# Interface substitutions in a minibinder against a DUF3489 domain-containing protein

The starting design was an 86-residue minibinder, modelled with its first two helices and their connecting loop lying against a DUF3489 domain-containing protein from Pseudomonadota. All structures and binding outcomes described here were computed rather than measured.

Target sequence (possibly one domain of the protein): MPDDKIEIENVNKPGRSERVDRAKYQAMRKALLATLPDEAPGLTVPDAKEALLPLLSDELFPQGATAGWWLKAVQLDLEAKGVIKRAPRKPVHLYRLAAS

Starting binder sequence: QYSKEELLKELDLIEFAIEDDDYDEVFEYDILQELAQIVAQLGLKKLKKAYKIVKKYIKNKKTSKKTIKKAVKNFIKIAKKYLKNN

Predicted complex (target, then binder):
């Protein structure tokens, strides 16, 4: 049977992982990567959330419910994997890194 | 409404997501909104008290992120204990 979970990491907790719903993770990942600029400094997390909400499935995120902590969870995972990065600004800005 | 298993997974995800130094007030209010929904679904007096503490701390701009994280983790502990026993 296909695994309906995916393993994610937290950039702040190296060597620790969590198993989460694959469909929600992948939908948020797709939306976040479609939203973030590919150059620093990028977008703040609230601005990224606002911009990506229309991209989310109502089936997976009804009326944008749960999107806030799913965004944060996917952010932490993608940072741990080197896909996105924080710019050193306050508030924190996010941008995509180029594929190596 | 979420199933018991779904609630346990969402609680784990919230606990995962709060381990960041740089989350913002929007994120804090998103968490608070979800905790309120969990209180409404489970109807536990002790959980409602834990929720009110989190709400008080998030609304007080002087409260440290460390203190807010502890209050959220306490809420999660109470909710998980109930769900695992019922």
């Amino acid at each position: 049977m296909p695994d309906d979970k995916i393993e994610i990491e937290n950039v702040n907790k190296p060597g620790r992982s969590e198993r989460v719903d694959r469909a929600k993770y992948q939908a948020m990942r797709k939306a976040l990567l479609a939203t973030l600029p590919d150059e620093a400094p990028g977008l703040t997390v609230p601005d990224a959330k606002e911009a990506l909400l229309p991209l989310l499935s109502d089936e997976l995120f009804p009326q944008g419910a749960t999107a806030g902590w799913w965004l944060k969870a996917v952010q932490l995972d993608l940072e741990a994997k080197g896909v996105i990065k924080r710019a050193p600004r306050k508030p924190v800005h996010l941008y995509r890194l180029a594929a190596s | 409404q979420y199933s018991k298993e779904e609630l346990l997974k969402e609680l784990d995800l919230i606990e995962f997501a709060i381990e960041d130094d740089d989350y913002d007030e929007v994120f804090e209010y998103d968490i608070l909104q979800e905790l309120a929904q969990i209180v409404a679904q489970l109807g536990l007096k002790k959980l409602k008290k834990a929720y009110k503490i989190v709400k008080k701390y998030i609304k007080n701009k002087k409260t440290s992120k460390k203190t807010i994280k502890k209050a959220v983790k306490n809420f999660i502990k109470i909710a998980k204990k109930y769900l695992k026993n019922n």

Binder helix 1 ran across target Trp69, Trp70 and Ala73, and helix 2 lay beside target Pro46, Lys49, Gly68 and Trp69. The acidic loop between them faced target Asn10, Asn12, Lys13, Lys72 and Arg86. Each variant was made from, and compared with, the best design so far.

## F16Y+Y23F

Binder Phe16, in helix 1, lay against target Ile8, Glu9, Asn10, Glu18, Ala73 and Leu76, whereas binder Tyr23, in the loop, only grazed target Lys72. After F16Y+Y23F, the interface was predicted to be less stable, and the pair was discarded.

Tyr16 hydrogen-bonded to the target backbone at Ile8 and Asn10 but left Ala73 and Leu76, while Phe23 remained peripheral. The cost of partly burying a hydroxyl may have outweighed the new bonds, although the two substitutions were not separated.

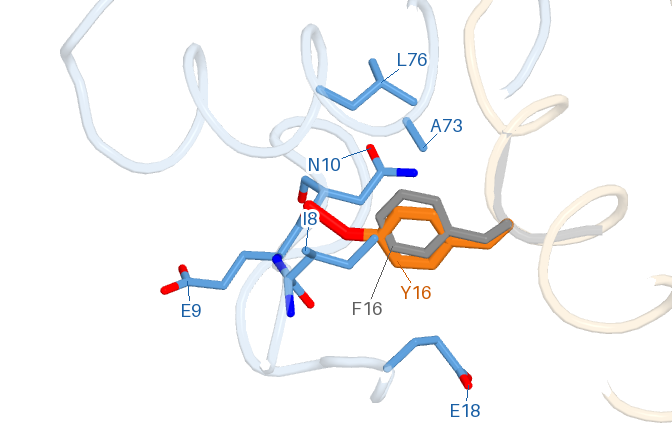
F16Y among target Ile8, Asn10, Glu18, Ala73 and Leu76, with the old side chain in gray, the new one in orange and target residues in blue. These views use one predicted model apiece and draw its polar contacts as dashes; the discussion ignores those that don't recur across predictions.

## K9Q

Binder Lys9, in helix 1, made only marginal contact with target Lys5. In the model, K9Q appeared to leave the binder better at binding the target, and it was carried forward.

Gln9 brushed target Lys5 and Asp21, and the neighbouring binder Glu10 gained packing against target Thr66 and a hydrogen bond to target Trp70. Removing a positive charge near a target lysine plausibly relieved repulsion and let the helix settle.

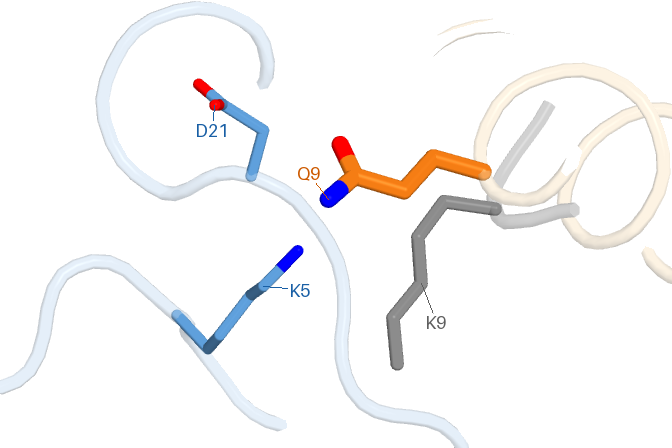
K9Q beside target Lys5 and Asp21.

## D22A+D24H

In the binder loop, Asp22 formed a salt bridge with target Arg86 and touched target Val92, while Asp24 rested on target Pro46. Per the model, D22A+D24H severely impaired recognition of the target, so the K9Q design was retained.

Ala22 scarcely reached Arg86, His24 had no stable target contact, and binder Glu19 lost its backbone hydrogen bonds to target Asn10 and Asn12. Removing two acids near a basic surface may have unsettled the loop, but the loss could not be assigned to one substitution or contact.

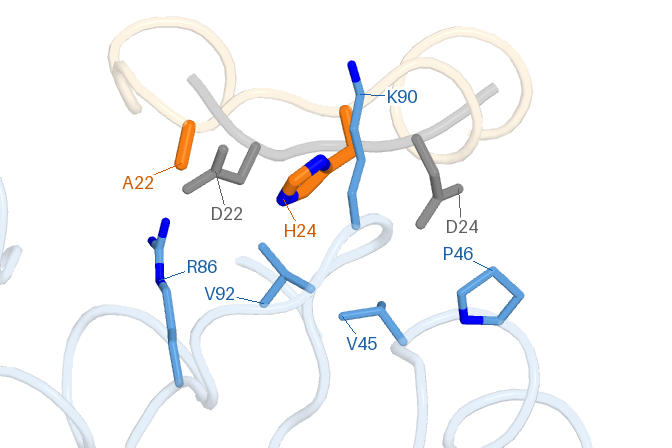
D22A+D24H near target Pro46, Arg86 and Val92.

## L13Y+E19Q

Binder Leu13, in helix 1, sat against target Trp69, Trp70 and Ala73. Binder Glu19, in the loop, made backbone hydrogen bonds to target Asn10 and Asn12 and a salt bridge with target Lys13. The predicted affinity of the L13Y+E19Q variant decreased sharply, and it was dropped.

The binder could not be placed reliably, so no new contacts could be described. Tyrosine may have been too bulky for the space beside the two tryptophans, though a contribution from E19Q was not excluded.

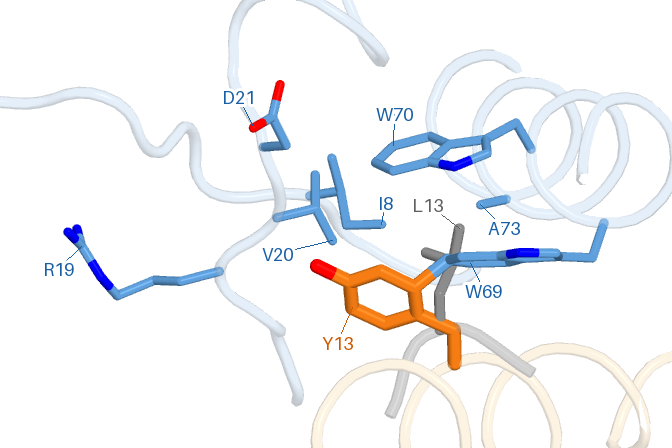
L13Y with target Val20, Trp69, Trp70 and Ala73.

## L13V

This substitution shortened binder Leu13, which contacted target Trp69, Trp70 and Ala73, to valine. When L13V was tried, modelled binding rose, and K9Q+L13V became the best design so far.

Val13 kept both tryptophan contacts and exchanged target Ala73 for Val20. Binder Gln9 also reached Val20 and hydrogen-bonded to the backbone of target Asp21. A compact hydrophobic side chain probably allowed helix 1 to sit closer to this target strand.

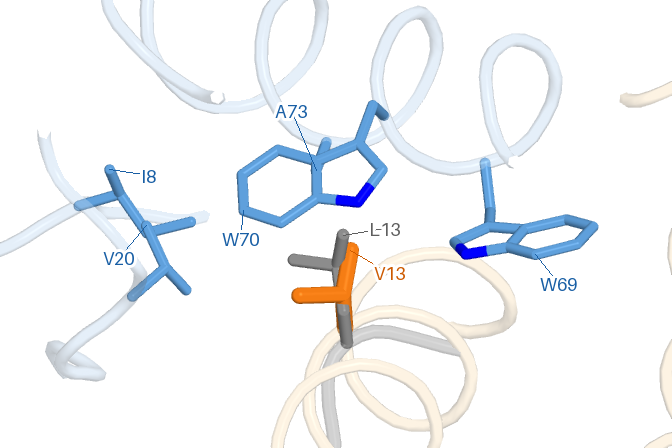
L13V among target Ile8, Val20, Trp69, Trp70 and Ala73.

## E19D

Binder Glu19 paired its charge with target Lys13 and made backbone hydrogen bonds to target Asn10 and Asn12. With E19D present, the binder's hold on the target was expected to stay about the same, and the substitution was not adopted.

Asp19 lost the salt bridge but kept the backbone bonds and still leaned on Lys13. The ion pair presumably contributed little, as is common where water competes for the charges.

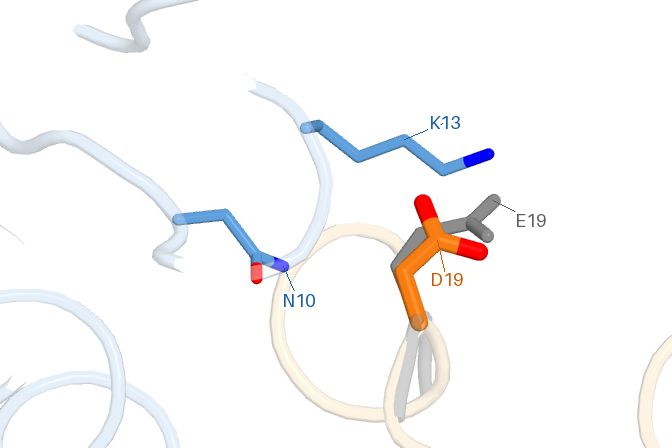
E19D beside target Asn10 and Lys13.

## F27W

Binder Phe27, in helix 2, covered target Gly68, Trp69 and Lys72. The modelled interface after F27W was less stable, and phenylalanine was kept.

Trp27 retained only the Lys72 contact. The larger indole probably fitted this part of the target helix less comfortably than a phenyl ring did.

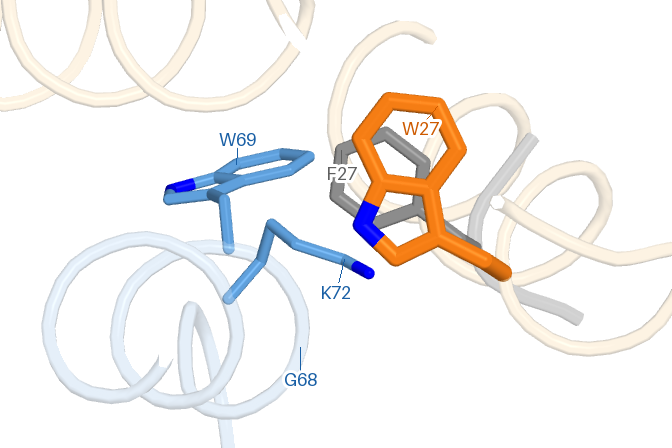
F27W with target Gly68, Trp69 and Lys72.

## E10Y+D24V

Binder Glu10, in helix 1, formed a salt bridge with target Lys24, hydrogen-bonded to target Trp69 and Trp70, and touched target Thr66. Binder Asp24 lay against target Pro46. In the model, E10Y+D24V left the binder much worse at binding the target, and neither substitution was kept.

Tyr10 contacted Thr66 and Trp69 without any of the glutamate's polar interactions, and Val24 found no lasting partner. Loss of that polar network was a likely cause, although D24V may have added to the damage.

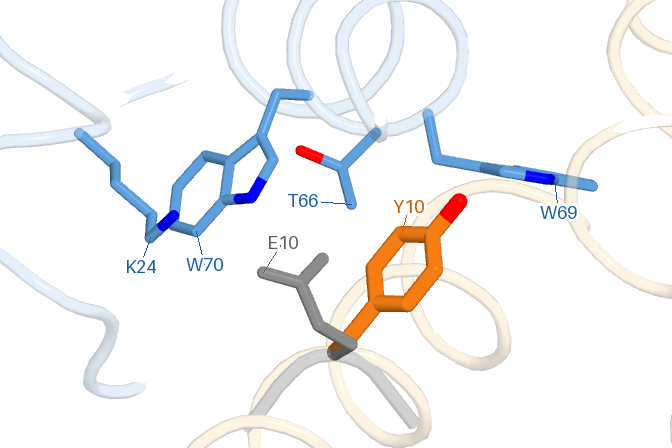
E10Y among target Lys24, Thr66, Trp69 and Trp70.

## S3T+E34F

Binder Ser3, near the N terminus, had no consistent target contact, and binder Glu34, in helix 2, lay against target Trp69. Per the model, S3T+E34F probably enhanced recognition of the target. Both substitutions joined K9Q and L13V in the best design so far.

Thr3 remained uninvolved, and Phe34 packed against Trp69. In the binder loop, Asp22 gained a backbone hydrogen bond to target Lys72. An aromatic ring plausibly suited the tryptophan better than a carboxylate did, but neither substitution was tested alone.

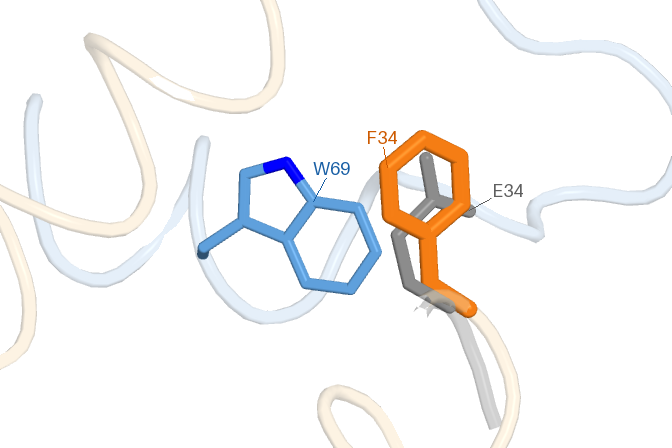
E34F beside target Trp69.

## F34R

Binder Phe34, whose ring rested on target Trp69, was replaced by arginine. The computed affinity of the F34R variant decreased, so Phe34 stayed.

Arg34 still touched Trp69, but binder Glu10 lost its salt bridge with target Lys24 and its packing against target Trp70. Although arginine can stack on tryptophan, the result suggested that a neutral aromatic was preferred here, perhaps because the added charge disturbed the polar network nearby.

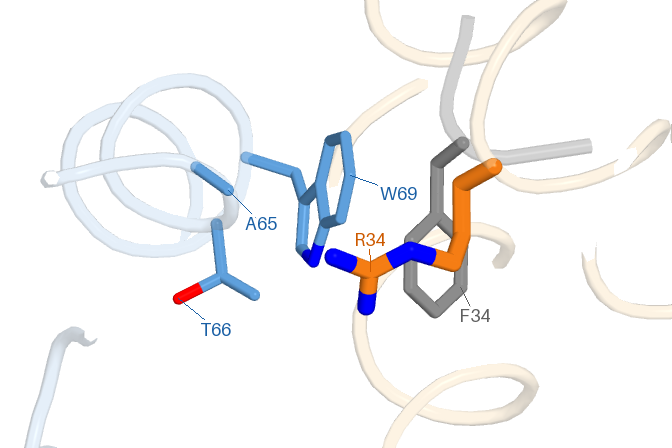
F34R near target Ala65, Thr66 and Trp69.

## D20E+F27W

Binder Asp20, in the loop, formed salt bridges with target Lys72 and Arg86, hydrogen-bonded to target Asn12 and touched target Leu76. Binder Phe27 lay over target Gly68, Trp69 and Lys72. When D20E+F27W was tried, predicted binding dropped, and the pair was set aside.

Glu20 hydrogen-bonded to target Asn10 and Asn12 but formed neither salt bridge, while Trp27 this time kept the phenylalanine's contacts. The longer acid may have overshot its basic partners. However, F27W had already been unfavorable alone, so the effect of D20E remained uncertain.

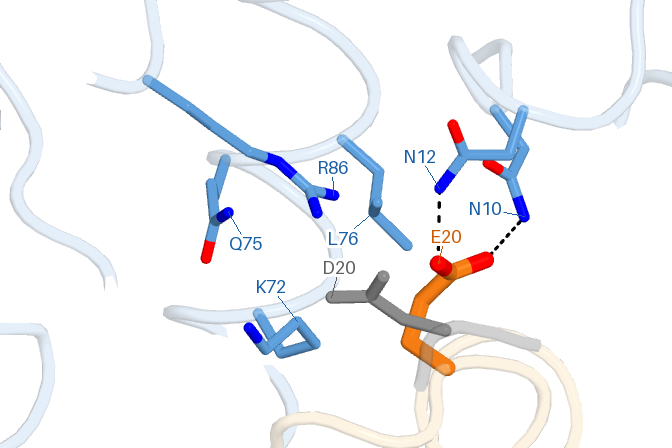
D20E among target Asn10, Asn12, Lys72, Leu76 and Arg86.

## I14V

Binder Ile14, in helix 1, packed against target Trp69. With I14V in place, the binder's predicted grip on the target was essentially unchanged, and isoleucine was retained.

Val14 still reached Trp69, which suggested that the extra carbon of isoleucine was dispensable.

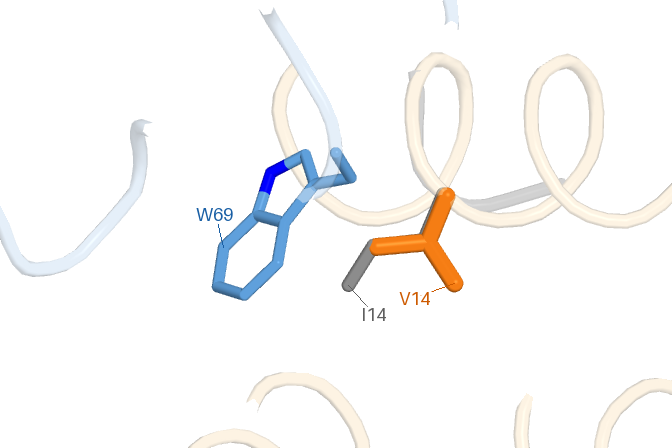
I14V beside target Trp69.

## E19D in the S3T+K9Q+L13V+E34F background

In this background, binder Glu19 made backbone hydrogen bonds to target Asn10 and Asn12 and touched target Lys13 without a salt bridge. The interface after E19D was predicted to be about as stable as before, and Glu19 was again kept.

Asp19 reproduced the same contacts, consistent with side-chain length mattering little here.

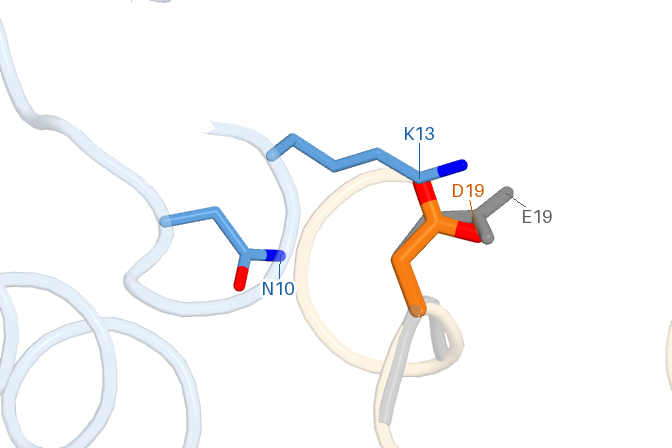
E19D with target Asn10 and Lys13.

## D22Y

Binder Asp22 now touched target Val92 and made a backbone hydrogen bond to target Lys72, its earlier salt bridge with target Arg86 being absent. In the model, D22Y appeared to leave the binder no better or worse at binding, and it was not carried forward.

Tyr22 preserved both interactions. Neither required a carboxylate, which probably explained the tolerance for such a different side chain.

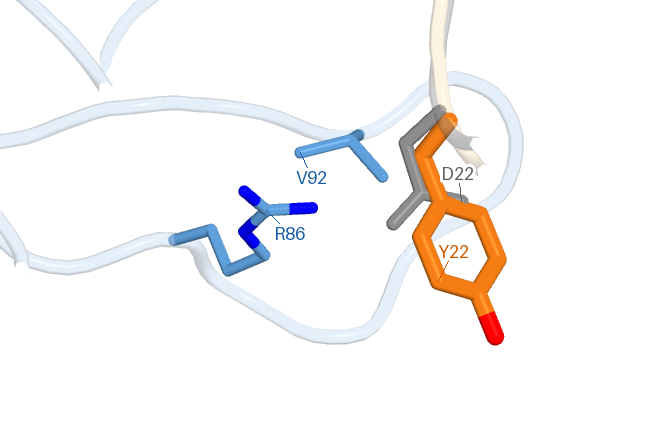
D22Y near target Arg86 and Val92.

## E10M

Binder Glu10 maintained a salt bridge with target Lys24, hydrogen bonds to target Trp69 and Trp70, and packing against target Thr66 and Trp70. Per the model, E10M probably impaired recognition of the target, and it was rejected.

Met10 touched only Trp69, and binder Gln9 lost a hydrogen bond to target Lys5. Methionine has a reach similar to glutamate's, so this single substitution pointed to the carboxylate as the useful feature, in agreement with E10Y+D24V.

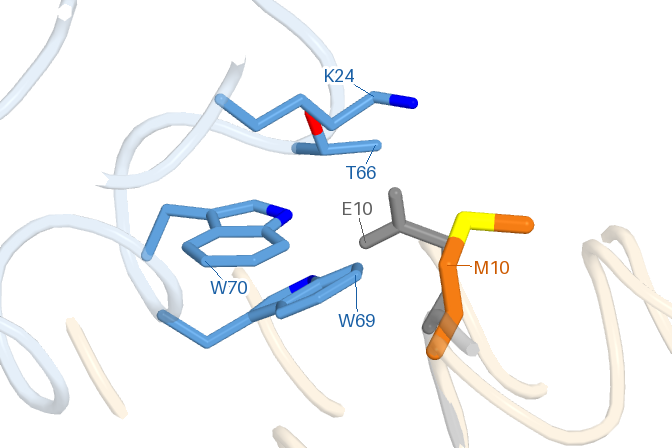
E10M among target Lys24, Thr66, Trp69 and Trp70.

## D20Q

Binder Asp20, which bridged target Lys72 and Arg86 and hydrogen-bonded to target Asn12, was replaced by a longer, neutral amide. The predicted affinity of the D20Q variant decreased, and aspartate was kept.

Gln20 lay against target Lys72 and Leu76 but lost the salt bridges and the hydrogen bond. Together with D20E+F27W, this suggested that the site called for both negative charge and a short side chain.

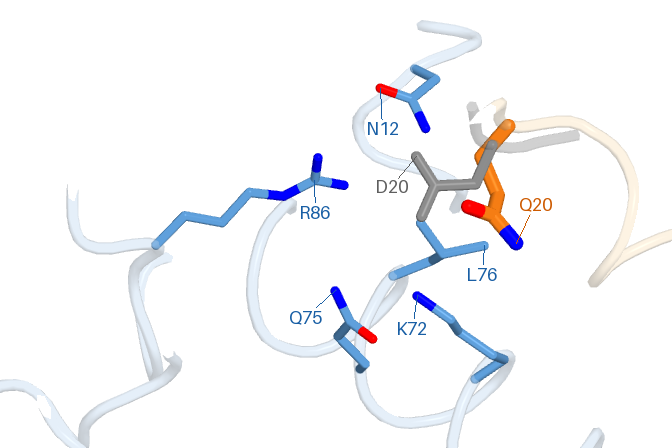
D20Q among target Asn12, Lys72, Leu76 and Arg86.

## F16I

Binder Phe16 spanned target Ile8, Glu9, Asn10, Glu18, Ala73 and Leu76, with a backbone hydrogen bond to Asn10. When F16I was tried, modelled binding held roughly steady, and the best design so far was unchanged.

Ile16 contacted only Glu18 and Ala73, and binder Glu19 lost its interactions with target Asn10, Asn12 and Lys13. The contacts did not explain why these losses were tolerated.

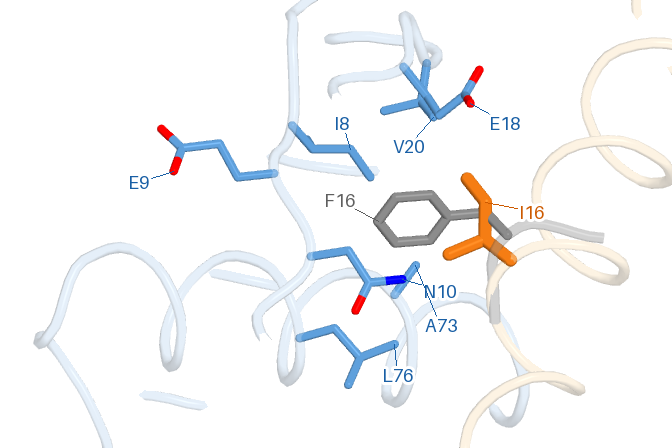
F16I among target Ile8, Asn10, Glu18, Ala73 and Leu76.

## Final design: S3T+K9Q+L13V+E34F

The best design overall carried S3T+K9Q+L13V+E34F. It was predicted to bind far better than the starting design, and its interface was modelled with confidence.

Final binder sequence: QYTKEELLQELDVIEFAIEDDDYDEVFEYDILQFLAQIVAQLGLKKLKKAYKIVKKYIKNKKTSKKTIKKAVKNFIKIAKKYLKNN

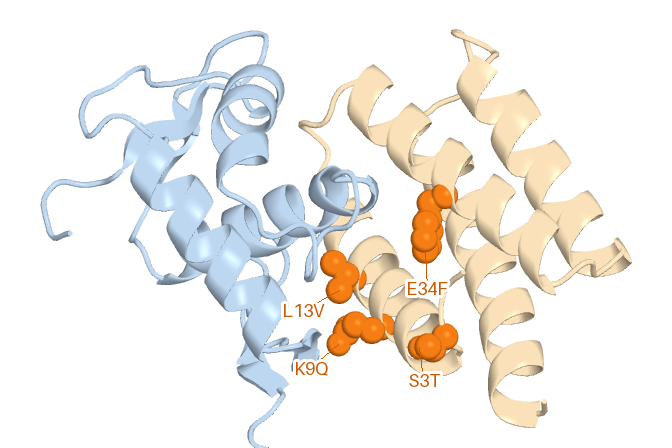
The final complex, with the target in pale blue, the binder in pale orange and side chains that differ from the start as orange spheres.

## What the predictions favored

The predictions favored a nonpolar surround for target Trp69, supplied by binder positions 13, 14, 17, 27, 31 and 34. Fit appeared to matter more than bulk: valine surpassed leucine at 13 and matched isoleucine at 14, and phenylalanine surpassed tryptophan at 27. At 34, phenylalanine was preferred to arginine.

Two binder acids appeared to anchor this patch, with Glu10 engaging target Lys24, Trp69 and Trp70, and Asp20 engaging target Asn12, Lys72 and Arg86. At binder position 9, near target Lys5, neutral glutamine was favored over lysine. Binder positions 16, 19 and 22 accepted isoleucine, aspartate and tyrosine, respectively, without clear gain or loss.

The predictions argued against neutralizing either anchoring acid, enlarging binder Phe27, or placing positive charge at binder position 9 or 34. Tyrosine at binder position 13 or 16, glutamate at 20, and joint removal of the acids at 22 and 24 also appeared unfavorable, although that evidence came only from paired substitutions.